Engineer: The target is an isomerase from Polynucleobacter.

Target sequence: MTSQHIQRVIDQFEKLSPNSIDALVALYSKDAFFKDPFNEVKGHANIRHIFTHMFTQVNNPHFVIKNTLENGSHACLIWEFIFQLKKSPEINQVIRGCTWMTFNEEALITEHRDYWDAAEELYEKIPVLGGLMRWLKKRARE

Starting minibinder: REERLEEILDRMENTDDDEEFAAAAAEFIIELSGDEDDANALRDFFNEYADDDDEWFLRGLRRELLRLFRQILDVERRRRR

Predicted complex (target, then binder):
Amino acid sequence: MTSQHIQRVIDQFEKLSPNSIDALVALYSKDAFFKDPFNEVKGHANIRHIFTHMFTQVNNPHFVIKNTLENGSHACLIWEFIFQLKKSPEINQVIRGCTWMTFNEEALITEHRDYWDAAEELYEKIPVLGGLMRWLKKRARE
Amino acid sequence: REERLEEILDRMENTDDDEEFAAAAAEFIIELSGDEDDANALRDFFNEYADDDDEWFLRGLRRELLRLFRQILDVERRRRR
């Protein structure tokens, strides 16, 4: 059974559209920390910008929440992020990742950390570049 | 040579220009393997995406390449012992 505040997060992410960004941002505290592989920011204005900009950067972005784990004021959301690159709109990209979240006493998100491997999930899946990335990863291990 | 790889990596870390980054990354690959074809493919890829307003894509790629190049340099250092 999933806590109500976590279910609200799941619902907002799975239903995210340009028209619902303000509802998503309202789930964060005013000074919330937000970090992913591309961004490290604080506060509603910056968080709103990340999600607004996302819809201009890729085609048809959407989240599927696969699982949630909850412990006290913390949660880990396991998800897939699905979209198409503008240069390759016929190919669905799927990024697999997780988000570590911390909630305050008002059940607002104070900390949001996305963890996913950009090389494995994105760059290795792109023709030509993927071969090079995999080769470099092998050299980094040897 | 390890010293050469370090110099090239420093160049990659100190530029904001995608073209300069791609050139240095290509030099790193050539120094590491001697494979000019792979190096040229990387430069061609950066030039292709540099024509678009896809700053997020190339910024992320630069970060992943730097991470891998640093790890490769660490491996090369261990092999020279």

Analyst: All structures and binding effects here are computer predictions, not laboratory measurements.

Engineer: What does changing the binder's aspartate 54 to tyrosine do to affinity?

Analyst: It raises predicted affinity. Asp54, in a loop, only grazes the target's Lys87. Tyrosine lies against Leu85, Lys86 and Lys87 and hydrogen-bonds to the backbone of both lysines, which probably secures this edge of the interface. The substitution is carried forward.

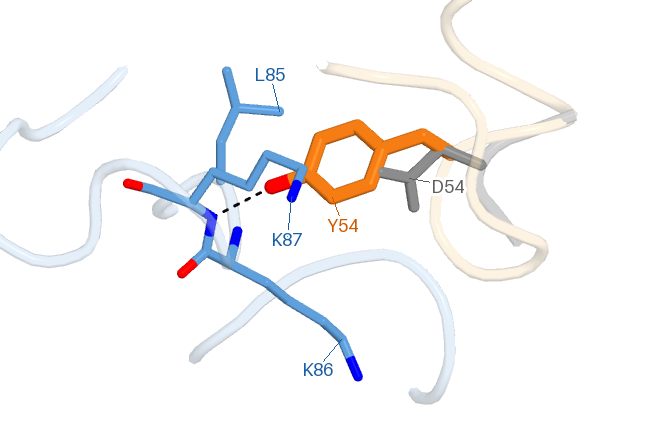
Aspartate 54 to tyrosine beside Leu85, Lys86 and Lys87, with the old side chain gray, the new one orange and target residues blue. Each close-up shows one of several predicted models, with close polar atoms joined by dashes; the discussion ignores those that don't recur across predictions.

Engineer: Does arginine 79 to lysine reduce affinity?

Analyst: No, predicted affinity stays about the same. Lysine, in helix 4, forms a salt bridge with the target's Glu142, but like arginine it puts a positive charge near the target's Arg139. Arg79 stays.

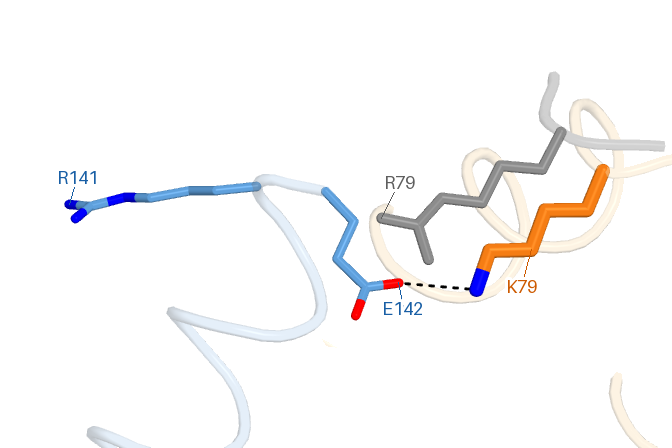
Arginine 79 to lysine near the target's Arg141 and Glu142.

Engineer: Are leucine 32 to aspartate and aspartate 38 to glutamine likely to harm binding?

Analyst: No, they are predicted to help. In helix 2, Leu32 rests against the target's Trp135 and Arg139, whereas aspartate forms a salt bridge with that arginine. In helix 3, Asp38 hardly reaches the target's Leu132, while the longer, neutral glutamine meets both Leu132 and Trp135. The binder's Ile29 and Asp35 also settle against Trp135. Either substitution could be responsible, and both are kept.

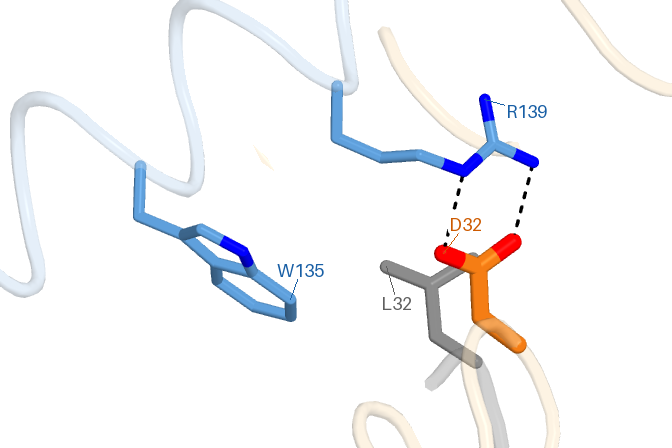
Leucine 32 to aspartate beside the target's Trp135 and Arg139.

Engineer: Does a candidate with leucine 68 to phenylalanine and glutamine 71 to asparagine show enhanced affinity over the best design so far?

Analyst: No, predicted affinity is greatly diminished. Both sit in helix 4. Phenylalanine keeps leucine's contacts with the target's Met133, Leu136 and Lys137 and adds Ala119, while position 71 only brushes Ala140 either way. The binder's Val75 loses Ala140, so the ring may displace the helix, though the pairing leaves that uncertain.

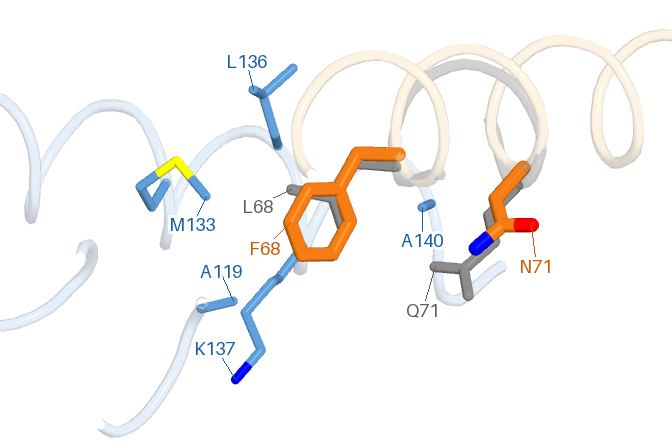
Leucine 68 to phenylalanine and glutamine 71 to asparagine near the target's Ala119, Met133, Leu136, Lys137 and Ala140.

Engineer: Would arginine 11 to glutamine with arginine 63 to lysine bind more weakly or more strongly?

Analyst: Probably neither, as the predictions are roughly equal. Position 11, in helix 1, has no lasting contact with the target. In helix 4, lysine gives up Arg63's hydrogen bond to the backbone of the target's Pro37, suggesting that bond contributes little. Neither is adopted.

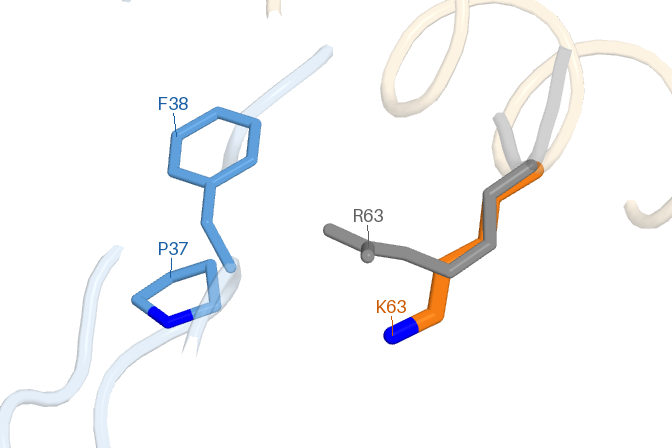
Arginine 63 to lysine beside the target's Pro37 and Phe38.

Engineer: What do phenylalanine 45 to tyrosine and arginine 59 to phenylalanine do to affinity?

Analyst: They reduce it in the prediction. Tyr45, in helix 3, meets the target's Ile126 and Leu129 just as phenylalanine does. Phe59, in helix 4, leans on the target's Phe38, which arginine scarcely reaches. A hydroxyl beside nonpolar side chains may be costly, but the contacts don't explain the decline.

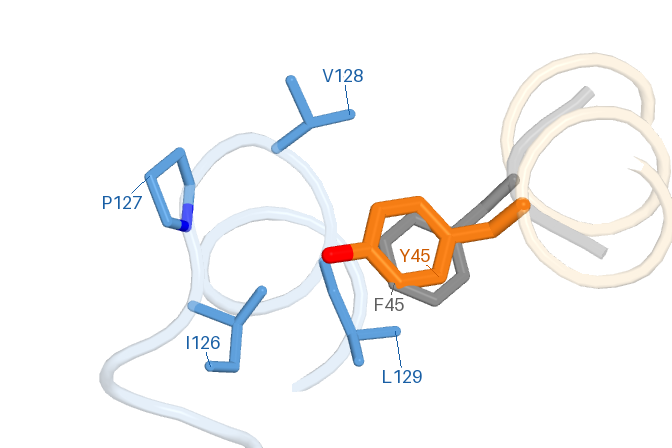
Phenylalanine 45 to tyrosine near the target's Ile126, Pro127, Val128 and Leu129.

Engineer: Does leucine 9 to isoleucine, together with arginine 63 to lysine, reduce affinity?

Analyst: No, the prediction is essentially unchanged. Position 9, in helix 1, stays clear of the target. This time Lys63 keeps the hydrogen bond to the target's Pro37 backbone. The outcome is similar with or without it, so that bond looks dispensable. Neither substitution is kept.

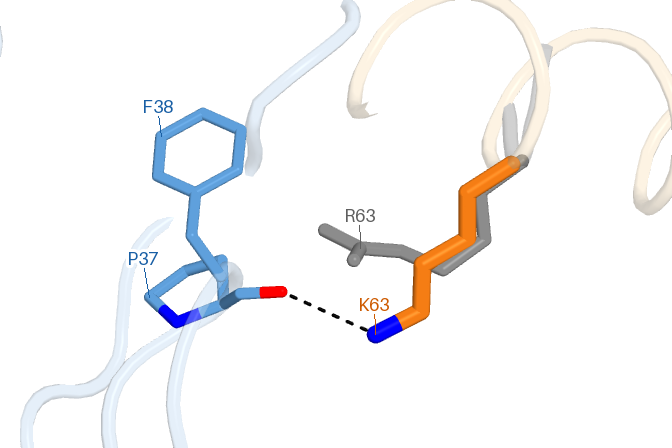
Arginine 63 to lysine next to the target's Pro37 and Phe38.

Engineer: Is tyrosine 49 to aspartate likely to harm binding?

Analyst: Yes, it is predicted to be very harmful. Tyr49, in helix 3, lies against the target's Lys87. Aspartate makes no stable target contact despite its complementary charge, and the binder's Tyr54 loses its hold on the target's Lys86. The ring probably supports this region by covering lysine's hydrocarbon stem, which a short carboxylate cannot do.

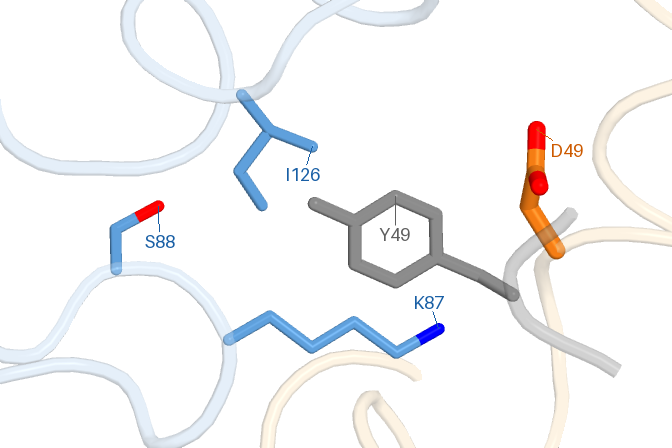
Tyrosine 49 to aspartate near the target's Lys87, Ser88 and Ile126.

Engineer: Do phenylalanine 45 to leucine and phenylalanine 57 to tryptophan enhance affinity?

Analyst: No, modelled affinity falls sharply. Leu45 keeps the target's Leu129 but loses Ile126. Phe57, in helix 4, nestles among the target's Leu85, Leu122, Tyr123 and Ile126, and tryptophan trades Leu85 for Leu129. The binder's neighboring Trp56 also loses Leu85. The larger ring may disturb this hydrophobic cluster, though its effect isn't isolated.

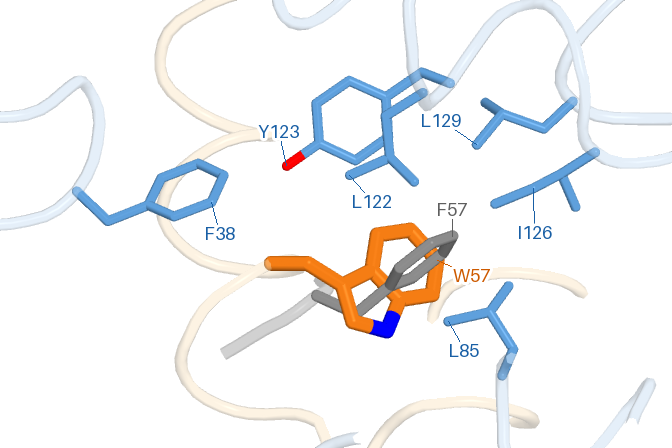
Phenylalanine 57 to tryptophan among the target's Phe38, Leu85, Leu122, Tyr123, Ile126 and Leu129.

Engineer: Would leucine 65 to proline with isoleucine 72 to leucine bind more weakly or more strongly?

Analyst: Far more weakly, by prediction. Leu65 lightly touches the target's Met133 and Leu136, and Ile72 rests on Arg139 and Ala140. The candidate cannot be placed reliably on the target, so its contacts are unknown. Proline lacks the backbone NH a helix needs, making disruption of helix 4 a plausible cause.

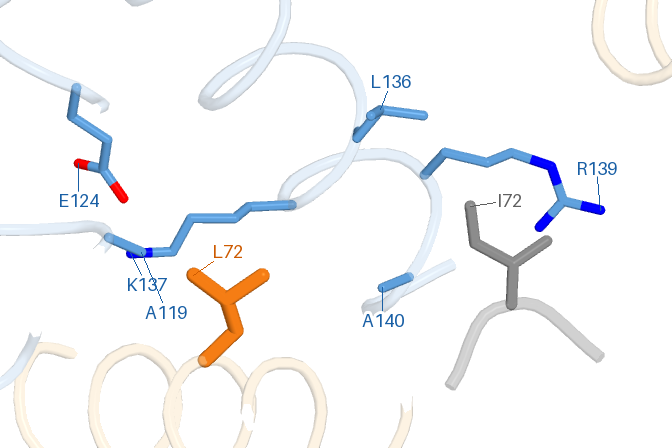
Isoleucine 72 to leucine, overlaid on the earlier design's pose, near the target's Leu136, Lys137, Arg139 and Ala140.

Engineer: What do leucine 5 to methionine and phenylalanine 45 to threonine do to affinity?

Analyst: They raise computed affinity. Position 5, in helix 1, makes no lasting target contact. Thr45 keeps the target's Leu129 and gives up Ile126. Meanwhile the binder's Trp56 gains Leu122, Phe57 gains Leu129, and Glu48 gains a backbone hydrogen bond to Lys87. A small side chain may let these neighbors settle, although Met5 could contribute. Leu45 also lost Ile126, so that loss alone seems not to decide the outcome. Both substitutions are carried forward.

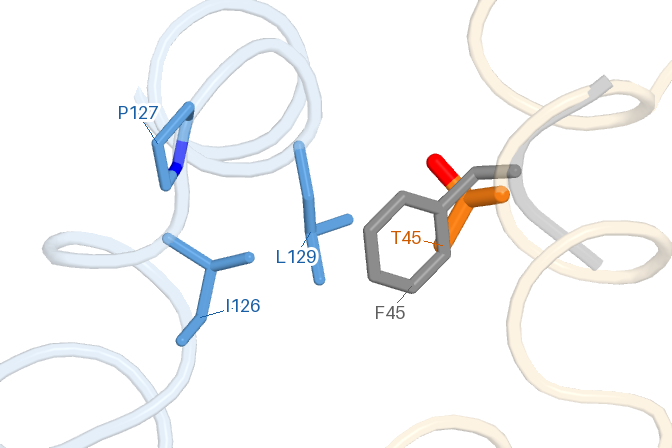
Phenylalanine 45 to threonine near the target's Ile126, Pro127 and Leu129.

Engineer: Do glycine 60 to isoleucine and leucine 65 to phenylalanine reduce affinity?

Analyst: Yes, they are predicted to. Both helix 4 positions go from glancing contact to fuller packing: Ile60 against the target's Phe38, Trp116 and Tyr123, and Phe65 against Leu132, Met133 and Leu136. But the binder's Leu61 loses Met133, and Arg79 loses its hydrogen bond to Glu142. The added bulk may unseat the helix.

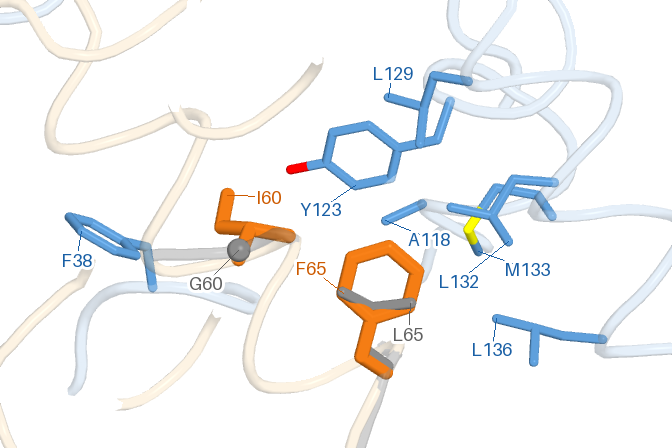
Glycine 60 to isoleucine and leucine 65 to phenylalanine near the target's Phe38, Tyr123, Leu132, Met133 and Leu136.

Engineer: Are glutamate 64 to lysine and isoleucine 72 to valine likely to harm binding?

Analyst: Yes, severely, according to the prediction. Glu64, in helix 4, contacts the target's Ala118, Ala119 and Tyr123, close to the like-charged Asp117. Lysine removes that apparent repulsion but loses Ala119. Val72 keeps the target's Arg139 and Ala140. These small shifts don't account for so large a drop.

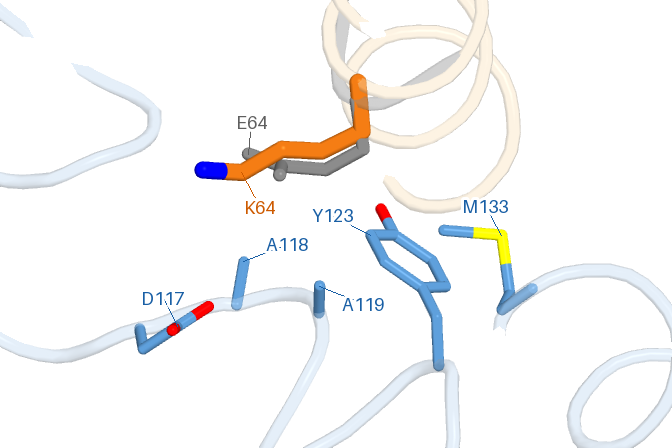
Glutamate 64 to lysine near the target's Asp117, Ala118, Ala119 and Tyr123.

Engineer: Do glutamine 38 to leucine and tyrosine 54 to methionine enhance affinity?

Analyst: No, predicted affinity is diminished. Leu38 still meets the target's Leu132 and Trp135, but the binder's Ile29 and Asp35 leave Trp135. Met54 touches the target's Lys87 without tyrosine's hydrogen bond, and the binder's Asp53 loses its salt bridge to Lys86. New salt bridges elsewhere apparently don't compensate.

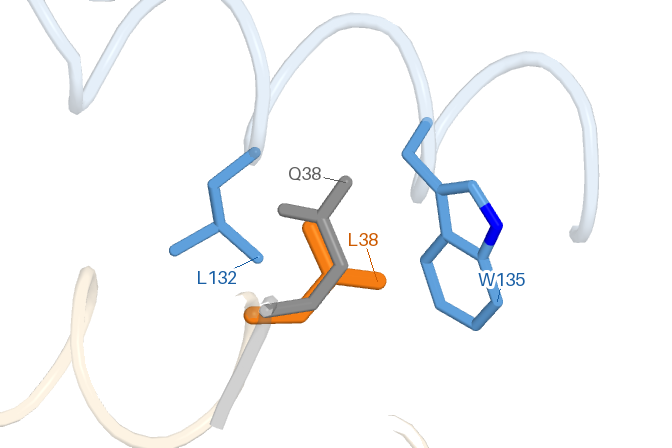
Glutamine 38 to leucine beside the target's Leu132 and Trp135.

Engineer: Would glutamine 38 to glutamate with aspartate 53 to asparagine bind more weakly or more strongly?

Analyst: Much more weakly, the prediction says. Glu38 keeps the same partners, the target's Leu132 and Trp135, but sets a charge against their nonpolar surfaces. In the binder's loop, Asn53 gives up aspartate's packing and salt bridge with the target's Lys86 and merely skims Gln57. Either could be costly.

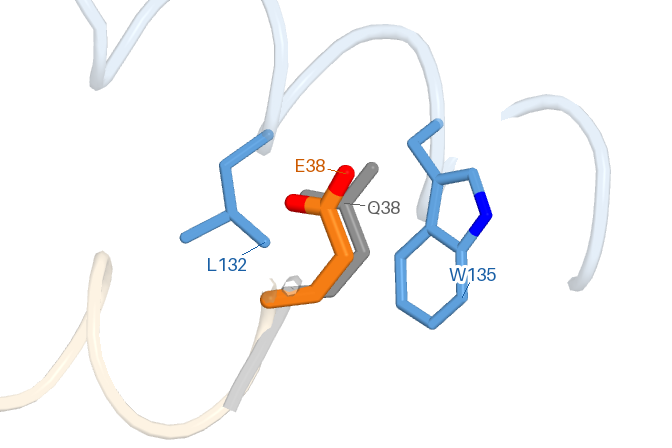
Glutamine 38 to glutamate beside the target's Leu132 and Trp135.

Engineer: What do glycine 60 to methionine and glutamate 64 to tryptophan do to affinity?

Analyst: They lower it in the model. Met60 extends to the target's Pro37, Phe38, Ala118 and Tyr123. Trp64 lies against Asp117, Ala118 and Ala119 but loses Tyr123. As with Ile60, extra contact brings no benefit, hinting that glycine lets the helix approach closely, though neither replacement comes alone.

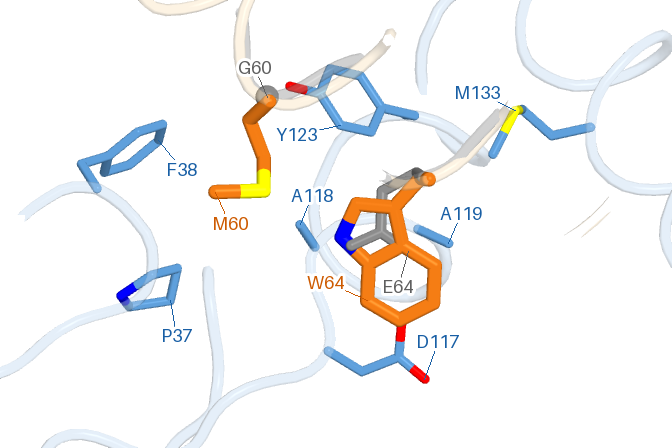
Glycine 60 to methionine and glutamate 64 to tryptophan near the target's Pro37, Phe38, Asp117, Ala118, Ala119 and Tyr123.

Engineer: Does aspartate 35 to asparagine reduce affinity?

Analyst: No, it leaves predicted affinity about where it is. Both side chains rest against the target's Trp135 from a binder loop, so shape probably matters more than charge here. Asp35 stays.

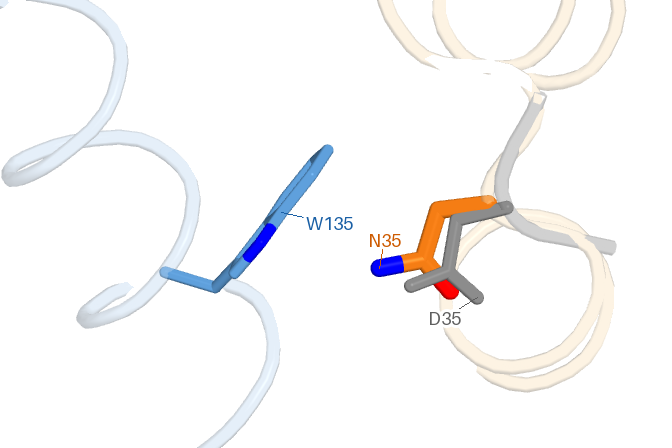
Aspartate 35 to asparagine beside the target's Trp135.

Engineer: Are glutamine 38 to aspartate and tyrosine 54 to aspartate likely to harm binding?

Analyst: Yes, restoring these starting residues is predicted to be harmful. Asp38 keeps the target's Leu132 but loses Trp135, as do the binder's Ile29 and Asp35. Asp54 forms a salt bridge with the target's Lys87 in place of tyrosine's packing and hydrogen bond. That fits the earlier gain from Tyr54 alone, though position 38 may share the cost.

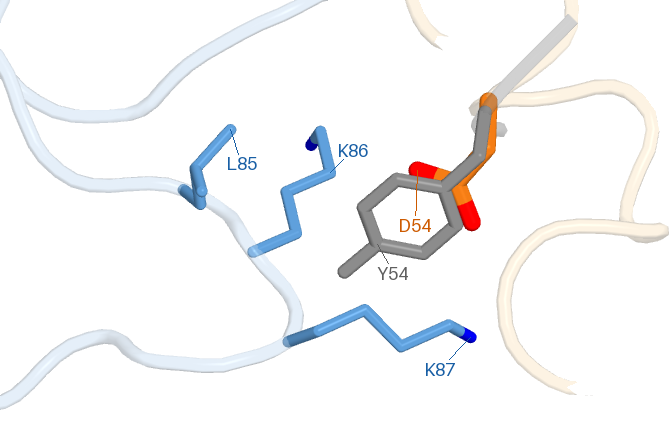
Tyrosine 54 to aspartate beside the target's Leu85, Lys86 and Lys87.

Engineer: Does glutamine 71 to arginine enhance affinity?

Analyst: No, predicted affinity is comparable. Either side chain only brushes the target's Ala140 from helix 4, so the new charge has no evident partner. Gln71 stays.

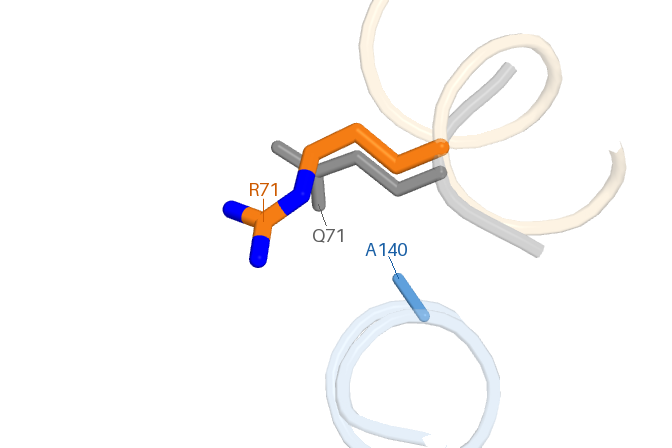
Glutamine 71 to arginine near the target's Ala140.

Engineer: Which design is best overall?

Analyst: The one carrying Met5, Asp32, Gln38, Thr45 and Tyr54. It is predicted to bind far better than the start, with a confidently modelled interface.

Final sequence: REERMEEILDRMENTDDDEEFAAAAAEFIIEDSGDEDQANALRDTFNEYADDDYEWFLRGLRRELLRLFRQILDVERRRRR

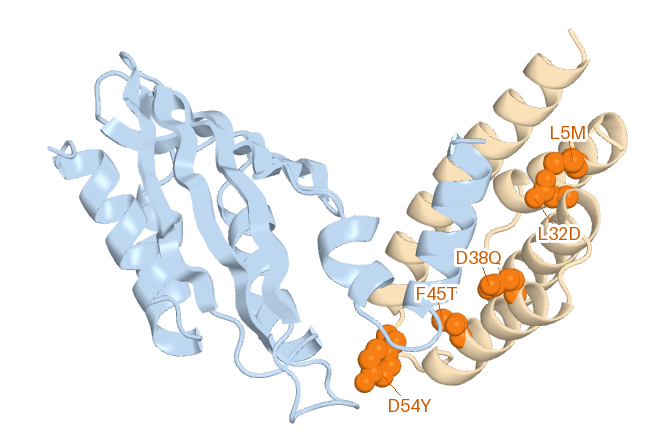
The final complex, with the target pale blue, the binder pale orange and side chains that differ from the start as orange spheres.

Engineer: What does this target want from a binder?

Analyst: The predictions favor a hydrophobic face on helix 4. The binder's Trp56 and Phe57 sit against the target's Leu85 and Leu122, Leu61 against Tyr123, Leu129 and Met133, and Leu68 and Phe69 against Leu136, with Ile72 on Arg139 and Ala140.

Around that core, they favor tyrosines at binder positions 49 and 54 against the target's Lys87, the best-isolated preferences. Paired substitutions also point to aspartates at 32 and 53 for the target's Arg139 and Lys86, neutral glutamine at 38 beside Trp135, and small threonine at 45 beside Leu129. Binder positions 35, 63, 71 and 79 tolerate the polar swaps tried.

They disfavor aspartate in place of either tyrosine. More tentatively, they argue against proline within helix 4, extra bulk at 57, 60, 65 or 68, a negative charge at 38, and lysine or tryptophan in place of Glu64.